# Nanobody design against a clostridial LysR substrate-binding domain

Target, a LysR substrate-binding domain-containing protein from Clostridia: MDLALIEGQAKHPNLIQEDLFQDELVLIIHPEHRWAGRREITPEELREEPLILREEGSGTRQITEAGLRKAGLELSTLKVVMELGSTQAIKEAVEAGLGVAIISRLAIKKEIRYNLLREVRLQGIDFRRTFHIAYNRHKFRSAAAEAFLAFLLSTNF

Starting nanobody (both chains numbered sequentially, without antibody numbering): EVQLVESGGGLVEAGGSLRLSCVASGLVDFILIMAWFRQVPGQEREFVSHIITVNDKTYYADSVKGRFTISRDNAKNAMYLQMNELKPDDTAVYYCAALPLDNLDKGFTLGNYFWGQGTQVTVSS

Predicted starting complex, target first:
Amino acid sequence: MDLALIEGQAKHPNLIQEDLFQDELVLIIHPEHRWAGRREITPEELREEPLILREEGSGTRQITEAGLRKAGLELSTLKVVMELGSTQAIKEAVEAGLGVAIISRLAIKKEIRYNLLREVRLQGIDFRRTFHIAYNRHKFRSAAAEAFLAFLLSTNF
Amino acid sequence: EVQLVESGGGLVEAGGSLRLSCVASGLVDFILIMAWFRQVPGQEREFVSHIITVNDKTYYADSVKGRFTISRDNAKNAMYLQMNELKPDDTAVYYCAALPLDNLDKGFTLGNYFWGQGTQVTVSS
């Protein structure tokens, strides 16, 4: 394998790494939610609502936990009502009015366009991530090269 | 859940052209990357090209750069590979692959791609 997509930075003499694009996690709500007219809410206000999360171990869950903890919130103090393994399931739950969620802005472009969801910022929390492409300077196509890239990616995620 | 169907393979003389198509169905998630790989029996799967759906940025293996062009039609959930100046060494089964955002979010690995069943391309000398 000559190419890999990675989140974050990986450094190795045989890898060339280029920035591809940025993503940001955002808070999503039903369009009729009481926060729909607001630009942002405080982390403390998040305690007031049913929260739907991605499953433990997902990148979305990890970034969410880290950002909230940096703002002084532990997940154990929030009203977590569901843990779902797909972004589509989460969007459907929020569209059904079952709670609020934190997911990638990339995943909601259609729902925002068609007013099925609204996004709101969490004040003072940075949910940004940059995805990079990494490829082998020497064009390895062996199982050893794949194992090596997988190892690098697992340590950076 | 995501199903990928390749078409457009066949037999072609060296120097000729083929256009491969890949249509995605069952899409419930945002697809971040669409890609082409190829495989000769007894060899490892080889990266050919990919396109990043966020910004349409493309990448090509050196062996095909300048000869192959990847493109997509977002409205049809389709991806294409235009293959020009084909060589006998391009003979392989070509696979369409897609990486949904959800599968990347579960941990990045090559096993997180969805794969088509493949289409045979044979280039005669």
């Amino acid at each position: 394998m000559d190419l890999a997509l990675i989140e974050g930075q990986a450094k190795h003499p045989n890898l060339i790494q280029e920035d591809l694009f940025q993503d940001e996690l955002v808070l999503i709500i039903h369009p009729e939610h009481r926060w729909a007219g607001r630009r942002e809410i405080t982390p403390e206000e998040l305690r007031e609502e049913p929260l739907i999360l991605r499953e433990e171990g997902s990148g979305t869950r990890q970034i969410t936990e880290a950002g909230l903890r940096k703002a002084g919130l532990e997940l154990s103090t929030l009203k977590v009502v569901m843990e779902l393994g797909s972004t589509q399931a989460i969007k459907e739950a929020v569209e059904a009015g079952l709670g609020v969620a934190i997911i990638s802005r990339l995943a909601i472009k259609k729902e925002i366009r068609y007013n099925l969801l609204r996004e709101v910022r969490l004040q003072g929390i940075d949910f940004r991530r940059t995805f990079h492409i990494a490829y082998n300077r020497h064009k390895f196509r062996s199982a050893a090269a794949e194992a090596f890239l997988a190892f690098l990616l697992s340590t950076n995620f | 859940e995501v199903q990928l169907v390749e078409s457009g393979g066949g037999l072609v003389e060296a120097g000729g052209s083929l256009r491969l198509s890949c249509v995605a169905s069952g899409l419930v998630d945002f697809i971040l990357i669409m890609a082409w790989f190829r495989q000769v029996p007894g060899q490892e799967r080889e990266f050919v090209s990919h396109i990043i759906t966020v910004n349409d940025k493309t990448y090509y293996a050196d062996s095909v750069k300048g000869r192959f062009t990847i493109s997509r039609d977002n409205a049809k959930n389709a991806m294409y590979l235009q293959m020009n100046e084909l060589k006998p060494d391009d003979t392989a089964v070509y696979y369409c692959a897609a990486l949904p955002l959800d599968n990347l979010d579960k941990g990045f690995t090559l096993g997180n791609y969805f794969w088509g069943q493949g289409t045979q391309v044979t280039v005669s000398s």

All structures and binding outcomes here are computer predictions, not measurements.

## Mutant 1

What does V54I/N55Y/F108Y, spanning CDR2 and CDR3, do to the starting design?

Result: It is predicted to bind worse, and the start remains the current lead. Originally, Val54 rests on target Phe21 and Leu106, Asn55 hydrogen-bonds to the target's Leu20 backbone, and Phe108 meets target Ala4, Leu5 and Leu153. All three side chains grow, which may crowd these sites, but the mutant cannot be placed reliably.

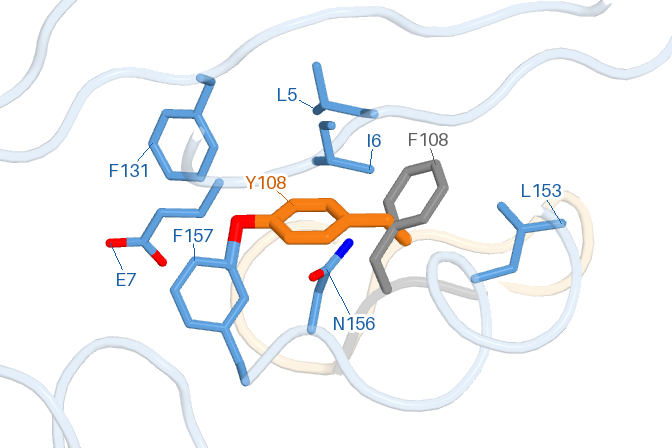
F108Y near target Leu5, Phe131 and Leu153, with the old side chain gray, the new one orange and target residues blue. The close-ups each come from a single predicted structure, whose polar contacts are dashed; the description keeps to bonds found in a majority of the models.

## Mutant 2

How does I52L/Y59K in CDR2 fare?

Result: It ranks about level with the current lead, which stays. Leu52 only grazes target Phe21, whereas Ile52 lies against both Leu20 and Phe21. As the binder moves, Lys59 finds a salt bridge to target Glu18 and a hydrogen bond to Tyr135, perhaps offsetting the looser packing.

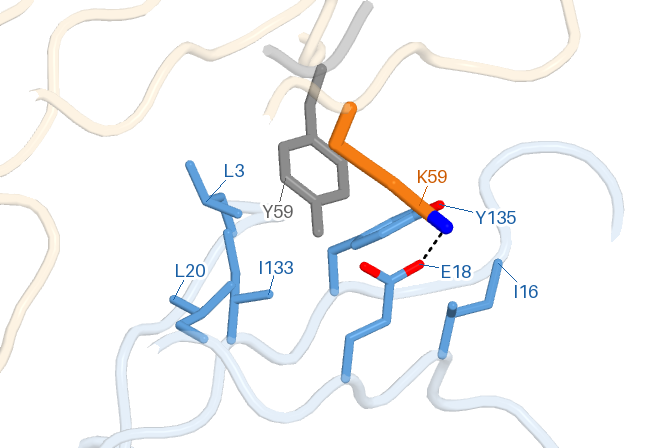
Y59K with target Glu18, Leu20 and Tyr135.

## Mutant 3

What follows from D29S/L110H, in CDR1 and CDR3?

Result: Predicted affinity is essentially unchanged, and the swaps are dropped. The binder gives up Asp29's faint contact with target Gln88 and Leu110's contact with target Met1. Neither replacement engages the target, suggesting that those contacts contribute little.

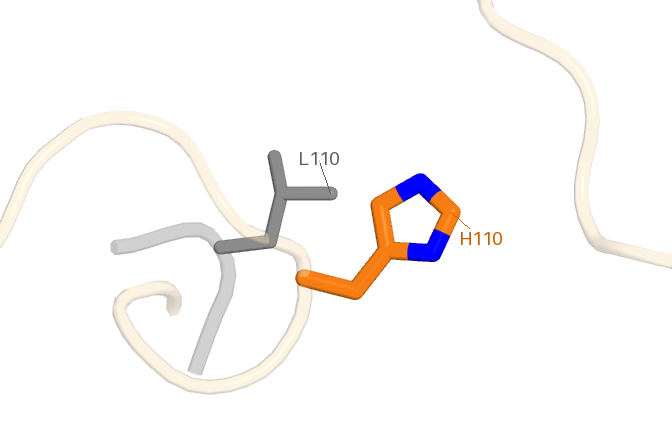
L110H, with the old binder overlaid on the new pose and no target residue near enough to draw.

## Mutant 4

How does L32R/N55F, in CDR1 and CDR2, compare?

Result: This is a poorer predicted binder and is set aside. Arginine puts a charge where Leu32 meets target Phe21, and phenylalanine cannot make Asn55's side-chain hydrogen bonds. Either could hurt, though no dependable complex emerges to tell them apart.

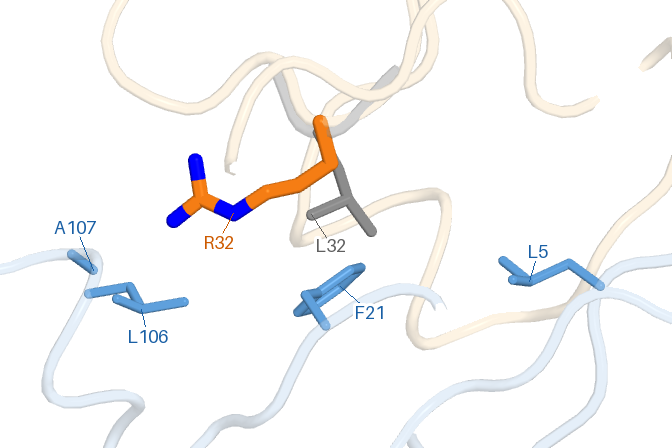
L32R with target Leu5, Phe21 and Leu106.

## Mutant 5

What about D29P/D102A, in CDR1 and CDR3?

Result: It ranks far worse, so the start stays. Asp102 forms a salt bridge with target Arg54 and hydrogen-bonds to the side chain and backbone of Thr87, which alanine's methyl group cannot do. That loss is the likelier cause, but proline may also distort CDR1, and the mutant's placement is uncertain.

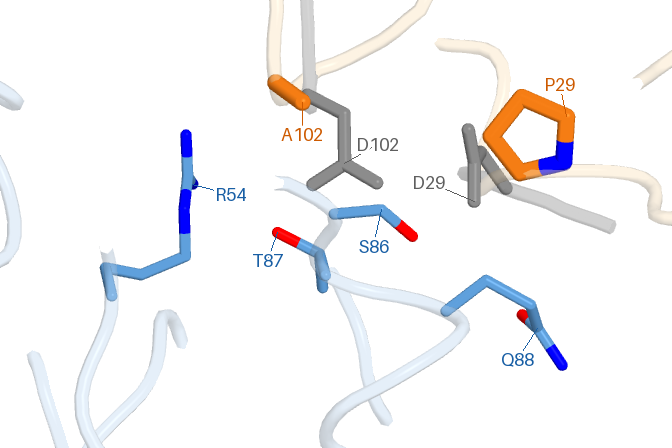
D102A and D29P with target Arg54, Ser86, Thr87 and Gln88.

## Mutant 6

What is the effect of K106I/F108L in CDR3?

Result: Predicted binding is about the same, and neither swap is kept. Ile106 loses the lysine's glancing contacts with target Arg54, Glu55 and Gly85. Leu108 retains target Ala4 and Leu5 but gives up Leu153, so an aromatic ring seems dispensable here.

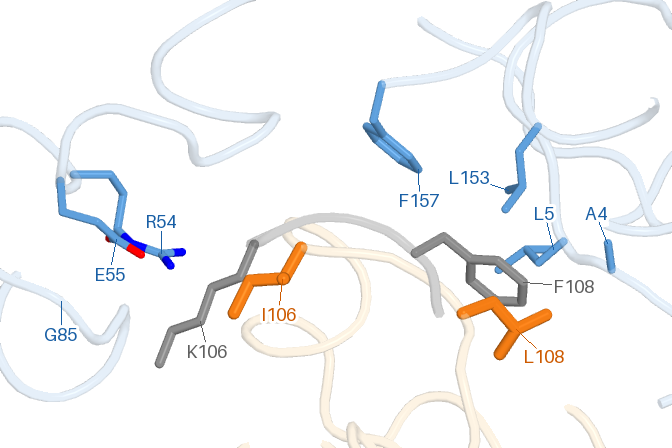
F108L and K106I with target Ala4, Leu5, Glu55 and Leu153.

## Mutant 7

How does H50W/F108M, in CDR2 and CDR3, perform?

Result: It is predicted to bind better and becomes the current lead. His50 reaches only target Ile133, while the larger Trp50 adds Leu3 and Ala4. Met108 keeps just target Leu5, and the repositioned binder brings its Leu101 against target Ala107. Wider hydrophobic coverage may help, but the swaps' shares cannot be separated.

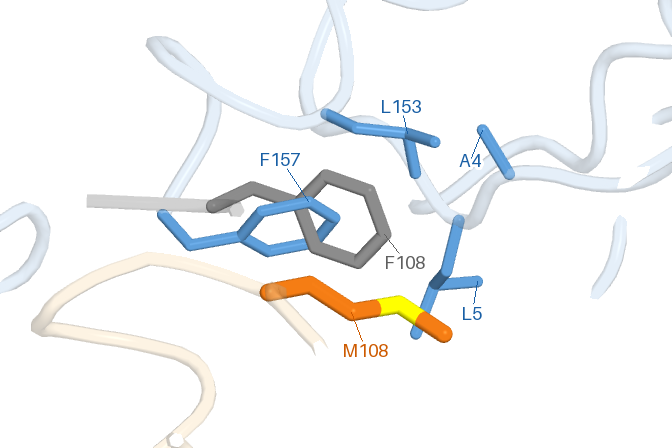
F108M with target Ala4, Leu5 and Leu153.

## Mutant 8

What happens with N103D/K106D in CDR3?

Result: Predicted affinity is lower, and the current lead stands. Position 103 makes no lasting contact in either form. Asp106 gains a salt bridge to target Arg54 but sits near the similarly charged Glu55, and the binder shifts. Repulsion may outweigh the new pairing.

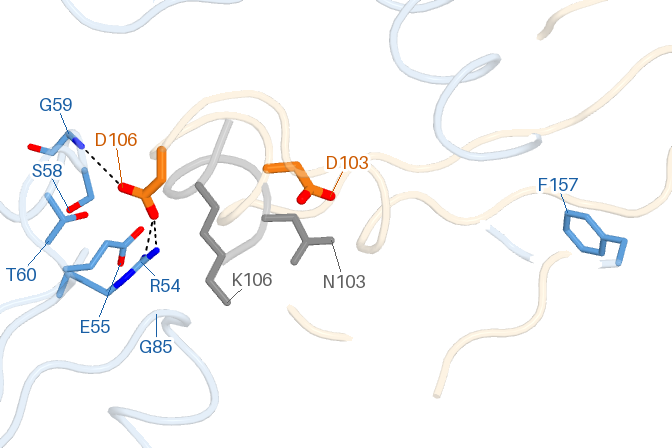
K106D and N103D with target Arg54, Glu55 and Gly85.

## Mutant 9

What do the glycines of L32G/W50G, in CDR1 and CDR2, do?

Result: The mutant ranks about the same and is not adopted. Position 32 loses target Phe21, and position 50 loses Leu3, Ala4 and Ile133. Other contacts vanish as the binder resettles, although its Leu104 picks up target Phe21. The contacts do not explain why so much loss is tolerated.

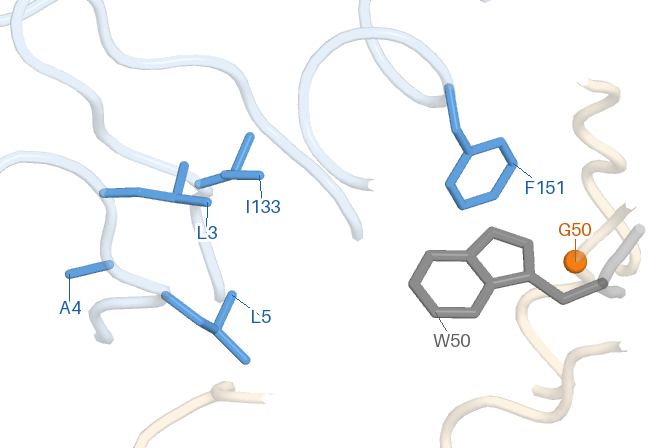
W50G with target Leu3, Ala4 and Ile133.

## Mutant 10

How does V54H/Y59H/D102H, across CDR2 and CDR3, rank?

Result: It ranks worse and is discarded. His102 hydrogen-bonds to target Arg54 but loses the salt bridge and the bonds to Thr87, a plausible cost. In the altered pose, His54 trades target Phe21 for Phe157, and His59 leaves target Leu3, Leu20 and Ile133 for Phe151.

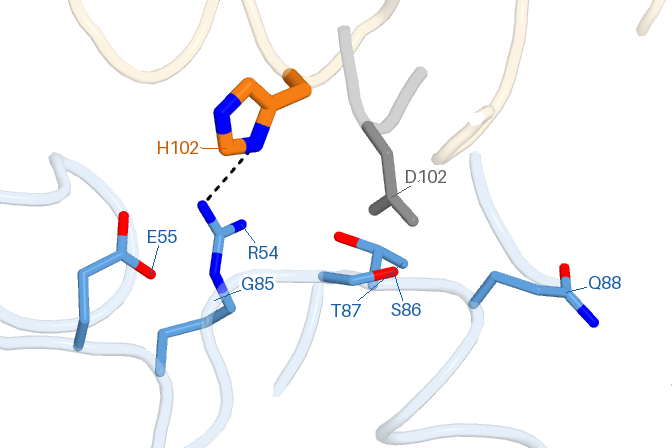
D102H with target Arg54, Ser86 and Thr87.

## Mutant 11

What comes of V28T/F30L/L104A, in CDR1 and CDR3?

Result: This is a better predicted binder and takes over as the current lead. Thr28 still skims target Gln88, and Leu30 keeps target Leu106. Ala104 largely gives up the leucine's contacts with target Leu5 and Phe131, yet binder Leu99 now reaches Leu5, and Met108 adds target Ile6 and Glu7. The smaller side chain may let CDR3 settle differently, though it is not tested alone.

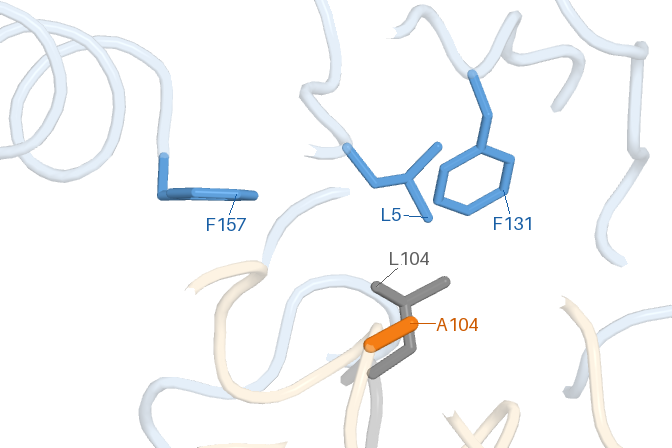
L104A with target Leu5 and Phe131.

## Mutant 12

How does L32H/L101F/L110F, in CDR1 and CDR3, fare?

Result: It is predicted to bind far worse and is dropped. Polar histidine replaces the leucine against target Phe21. Bulky rings replace Leu101, which skirts target Ser104, Ala107 and Arg129, and Leu110, which touches target Met1. With no trustworthy placement, the cause stays open.

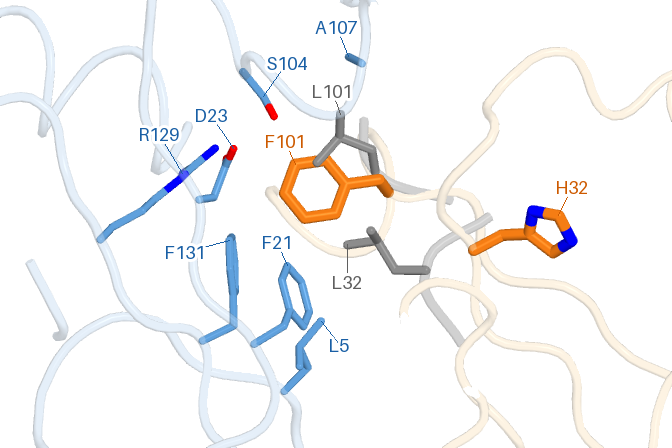
L101F and L32H with target Phe21, Ser104, Ala107 and Arg129.

## Mutant 13

What does Y59M/D102W, in CDR2 and CDR3, change?

Result: Predicted affinity is far lower, so the current lead stays. Trp102 lies against target Ser86 and Thr87 and bonds to the Gly85 backbone, but the Arg54 salt bridge and Thr87 hydrogen bonds disappear. Met59 also loses target Leu20 and Ile133. Bulk appears a poor substitute for the aspartate's charge.

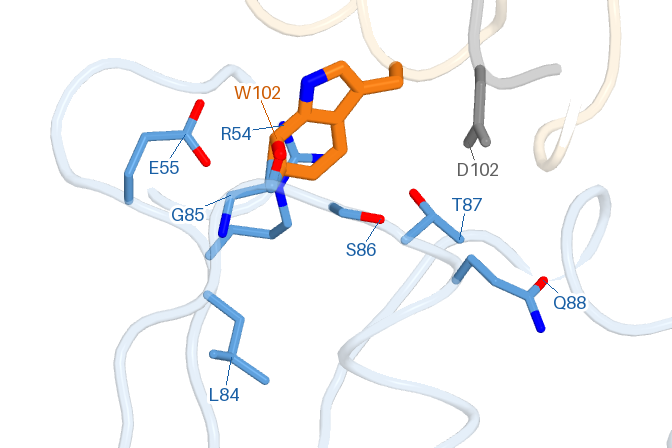
D102W with target Arg54, Gly85, Ser86 and Thr87.

## Mutant 14

How does D105H/K106H/M108Y in CDR3 compare?

Result: It ranks worse and is not kept. Asp105 pairs with target Arg54 and Arg129 and hydrogen-bonds to Gly59 and Thr60. His105 merely rests against target Glu7, Gly59 and Ile63. His106 bonds to the target's Gly57 backbone, and Tyr108 leaves target Leu5 for Ala4 and Leu153. Losing the aspartate's network probably outweighs these new contacts.

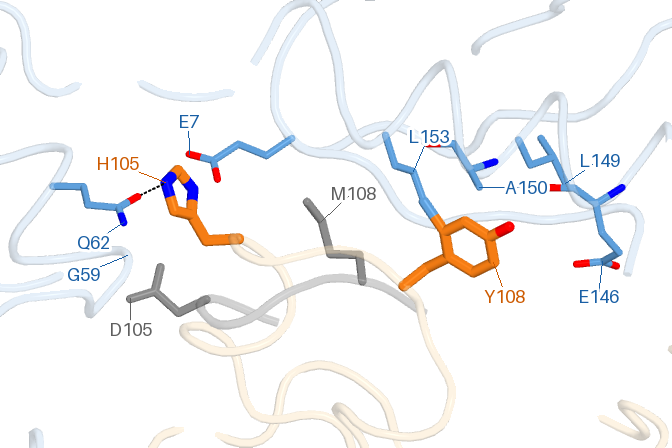
D105H and M108Y with target Glu7, Gly59 and Leu153.

## Mutant 15

What is the effect of L30F/Y59F/L101F, one swap in each CDR?

Result: Predicted binding is about unchanged, and the current lead remains. Phe30 adds target Ala107, Phe59 adds target Leu3, and Phe101 meets target Ser104, while binder Leu99 and Met108 lose some contact. Since L101F is tolerated here, it seems unlikely to explain mutant 12 alone.

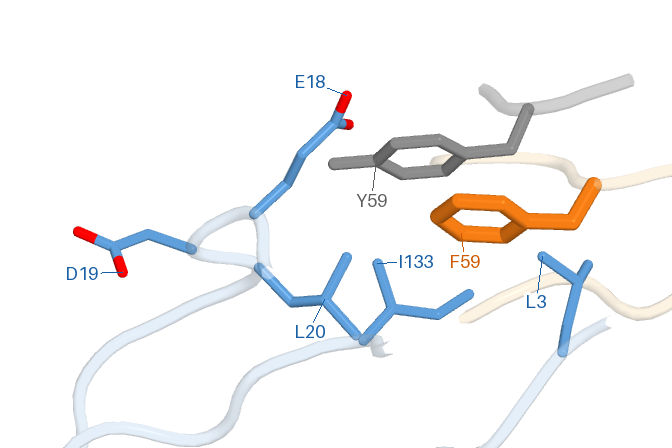
Y59F with target Leu3, Leu20 and Ile133.

## Mutant 16

What happens with T28L/W50F/D102H, also spread over the three CDRs?

Result: It is a poorer predicted binder and is set aside. Leu28 sits more firmly against target Gln88, and Phe50 preserves the contacts with target Leu3 and Ile133. His102 again lacks the salt bridge to target Arg54 and the bonds to Thr87, making it the main suspect.

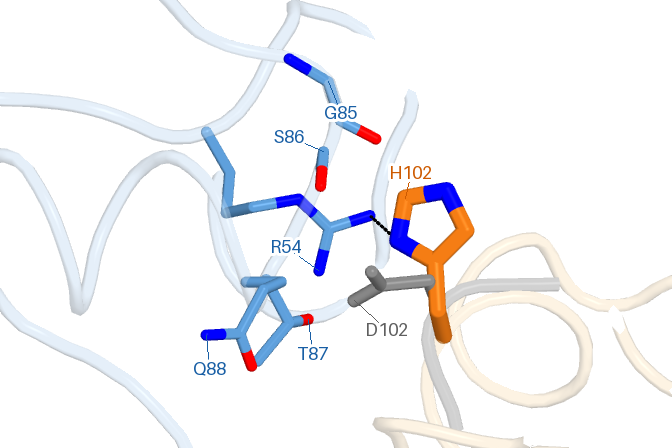
D102H with target Arg54, Gly85 and Thr87.

## Mutant 17

How does L32I/K106R, in CDR1 and CDR3, perform?

Result: Predicted affinity is higher, making this the current lead. Ile32 keeps target Phe21. Where lysine only brushes the surface, Arg106 forms a salt bridge with target Glu55 and a hydrogen bond to the Gly85 backbone. These plausibly outweigh its closeness to positively charged target Arg54, though Ile32 and a shift in pose may contribute.

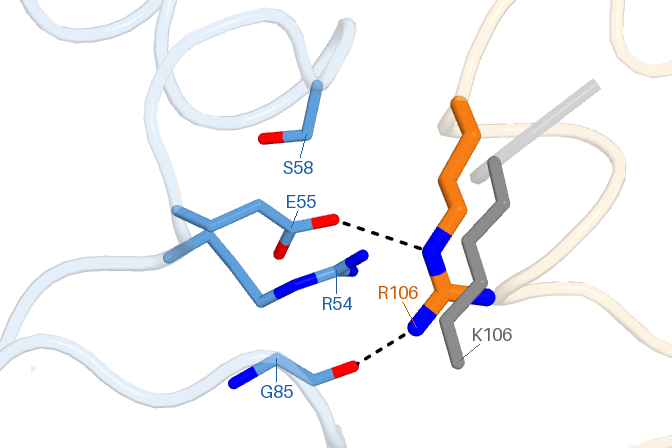
K106R with target Arg54, Glu55 and Gly85.

## Mutant 18

What does A35V/L110P/Y113F, in CDR1 and CDR3, do?

Result: It is predicted to bind better and becomes the current lead. Ala35 and Tyr113 have no stable target contacts, whereas Val35 and Phe113 both meet Phe148 and Leu152 on a target helix. Pro110 moves from grazing target Leu149 to resting on Thr155. In the new pose, binder Arg45, Phe47 and Tyr59 reach target Leu153, Leu149 and Ala145, respectively. Together, the swaps seem to let the binder cover this helix's hydrophobic face.

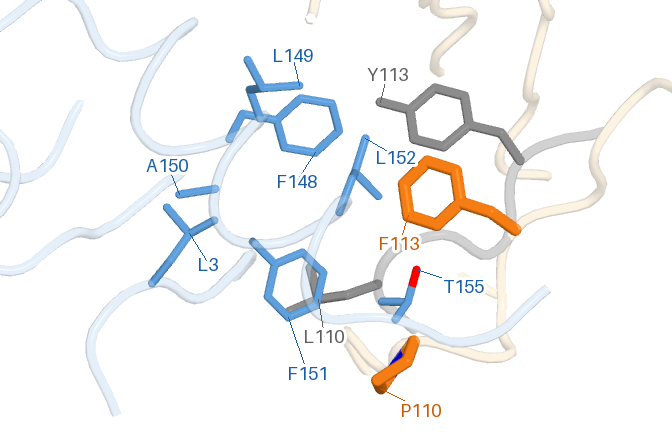
L110P and Y113F with target Phe148, Leu152 and Thr155.

## What the target wants from a binder

The best design is mutant 18, carrying V28T/F30L/L32I/A35V/H50W/L104A/K106R/F108M/L110P/Y113F. It ranks far better than the start, with moderate confidence in its predicted interface.

Final nanobody: EVQLVESGGGLVEAGGSLRLSCVASGLTDLIIIMVWFRQVPGQEREFVSWIITVNDKTYYADSVKGRFTISRDNAKNAMYLQMNELKPDDTAVYYCAALPLDNADRGMTPGNFFWGQGTQVTVSS

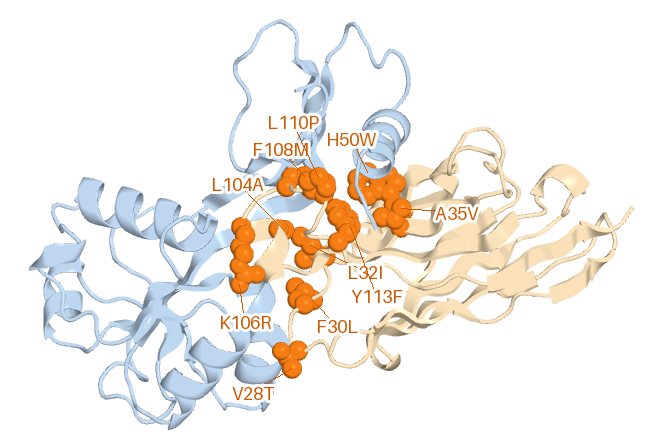
The final complex, with the target pale blue, the binder pale orange and side chains that differ from the start as orange spheres.

The predictions favor a charged anchor in CDR3: Asp102 against target Arg54 and Thr87, and Asp105 against target Arg54, Arg129, Gly59 and Thr60. Every mutant replacing either aspartate ranks worse, although always alongside other swaps. Next to them, Arg106 suits target Glu55.

Elsewhere they favor hydrophobic side chains. Binder Leu30, Ile32, Ile52 and Val54 cover target Leu20, Phe21 and Leu106, and Met108 covers target Leu5, with a small alanine nearby at binder position 104. Binder Val35, Trp50 and Phe113, helped by framework Phe37 and Phe47, cover the target helix bearing Ala145, Phe148, Leu149 and Leu152. Binder Asn55 adds a hydrogen bond to the target's Leu20 backbone.

The predictions argue against removing either aspartate and, more tentatively, against an acid at binder position 106, aromatics at 55, tyrosine at 108, and arginine or histidine at 32. These appear only in combinations, so each is a caution rather than a rule.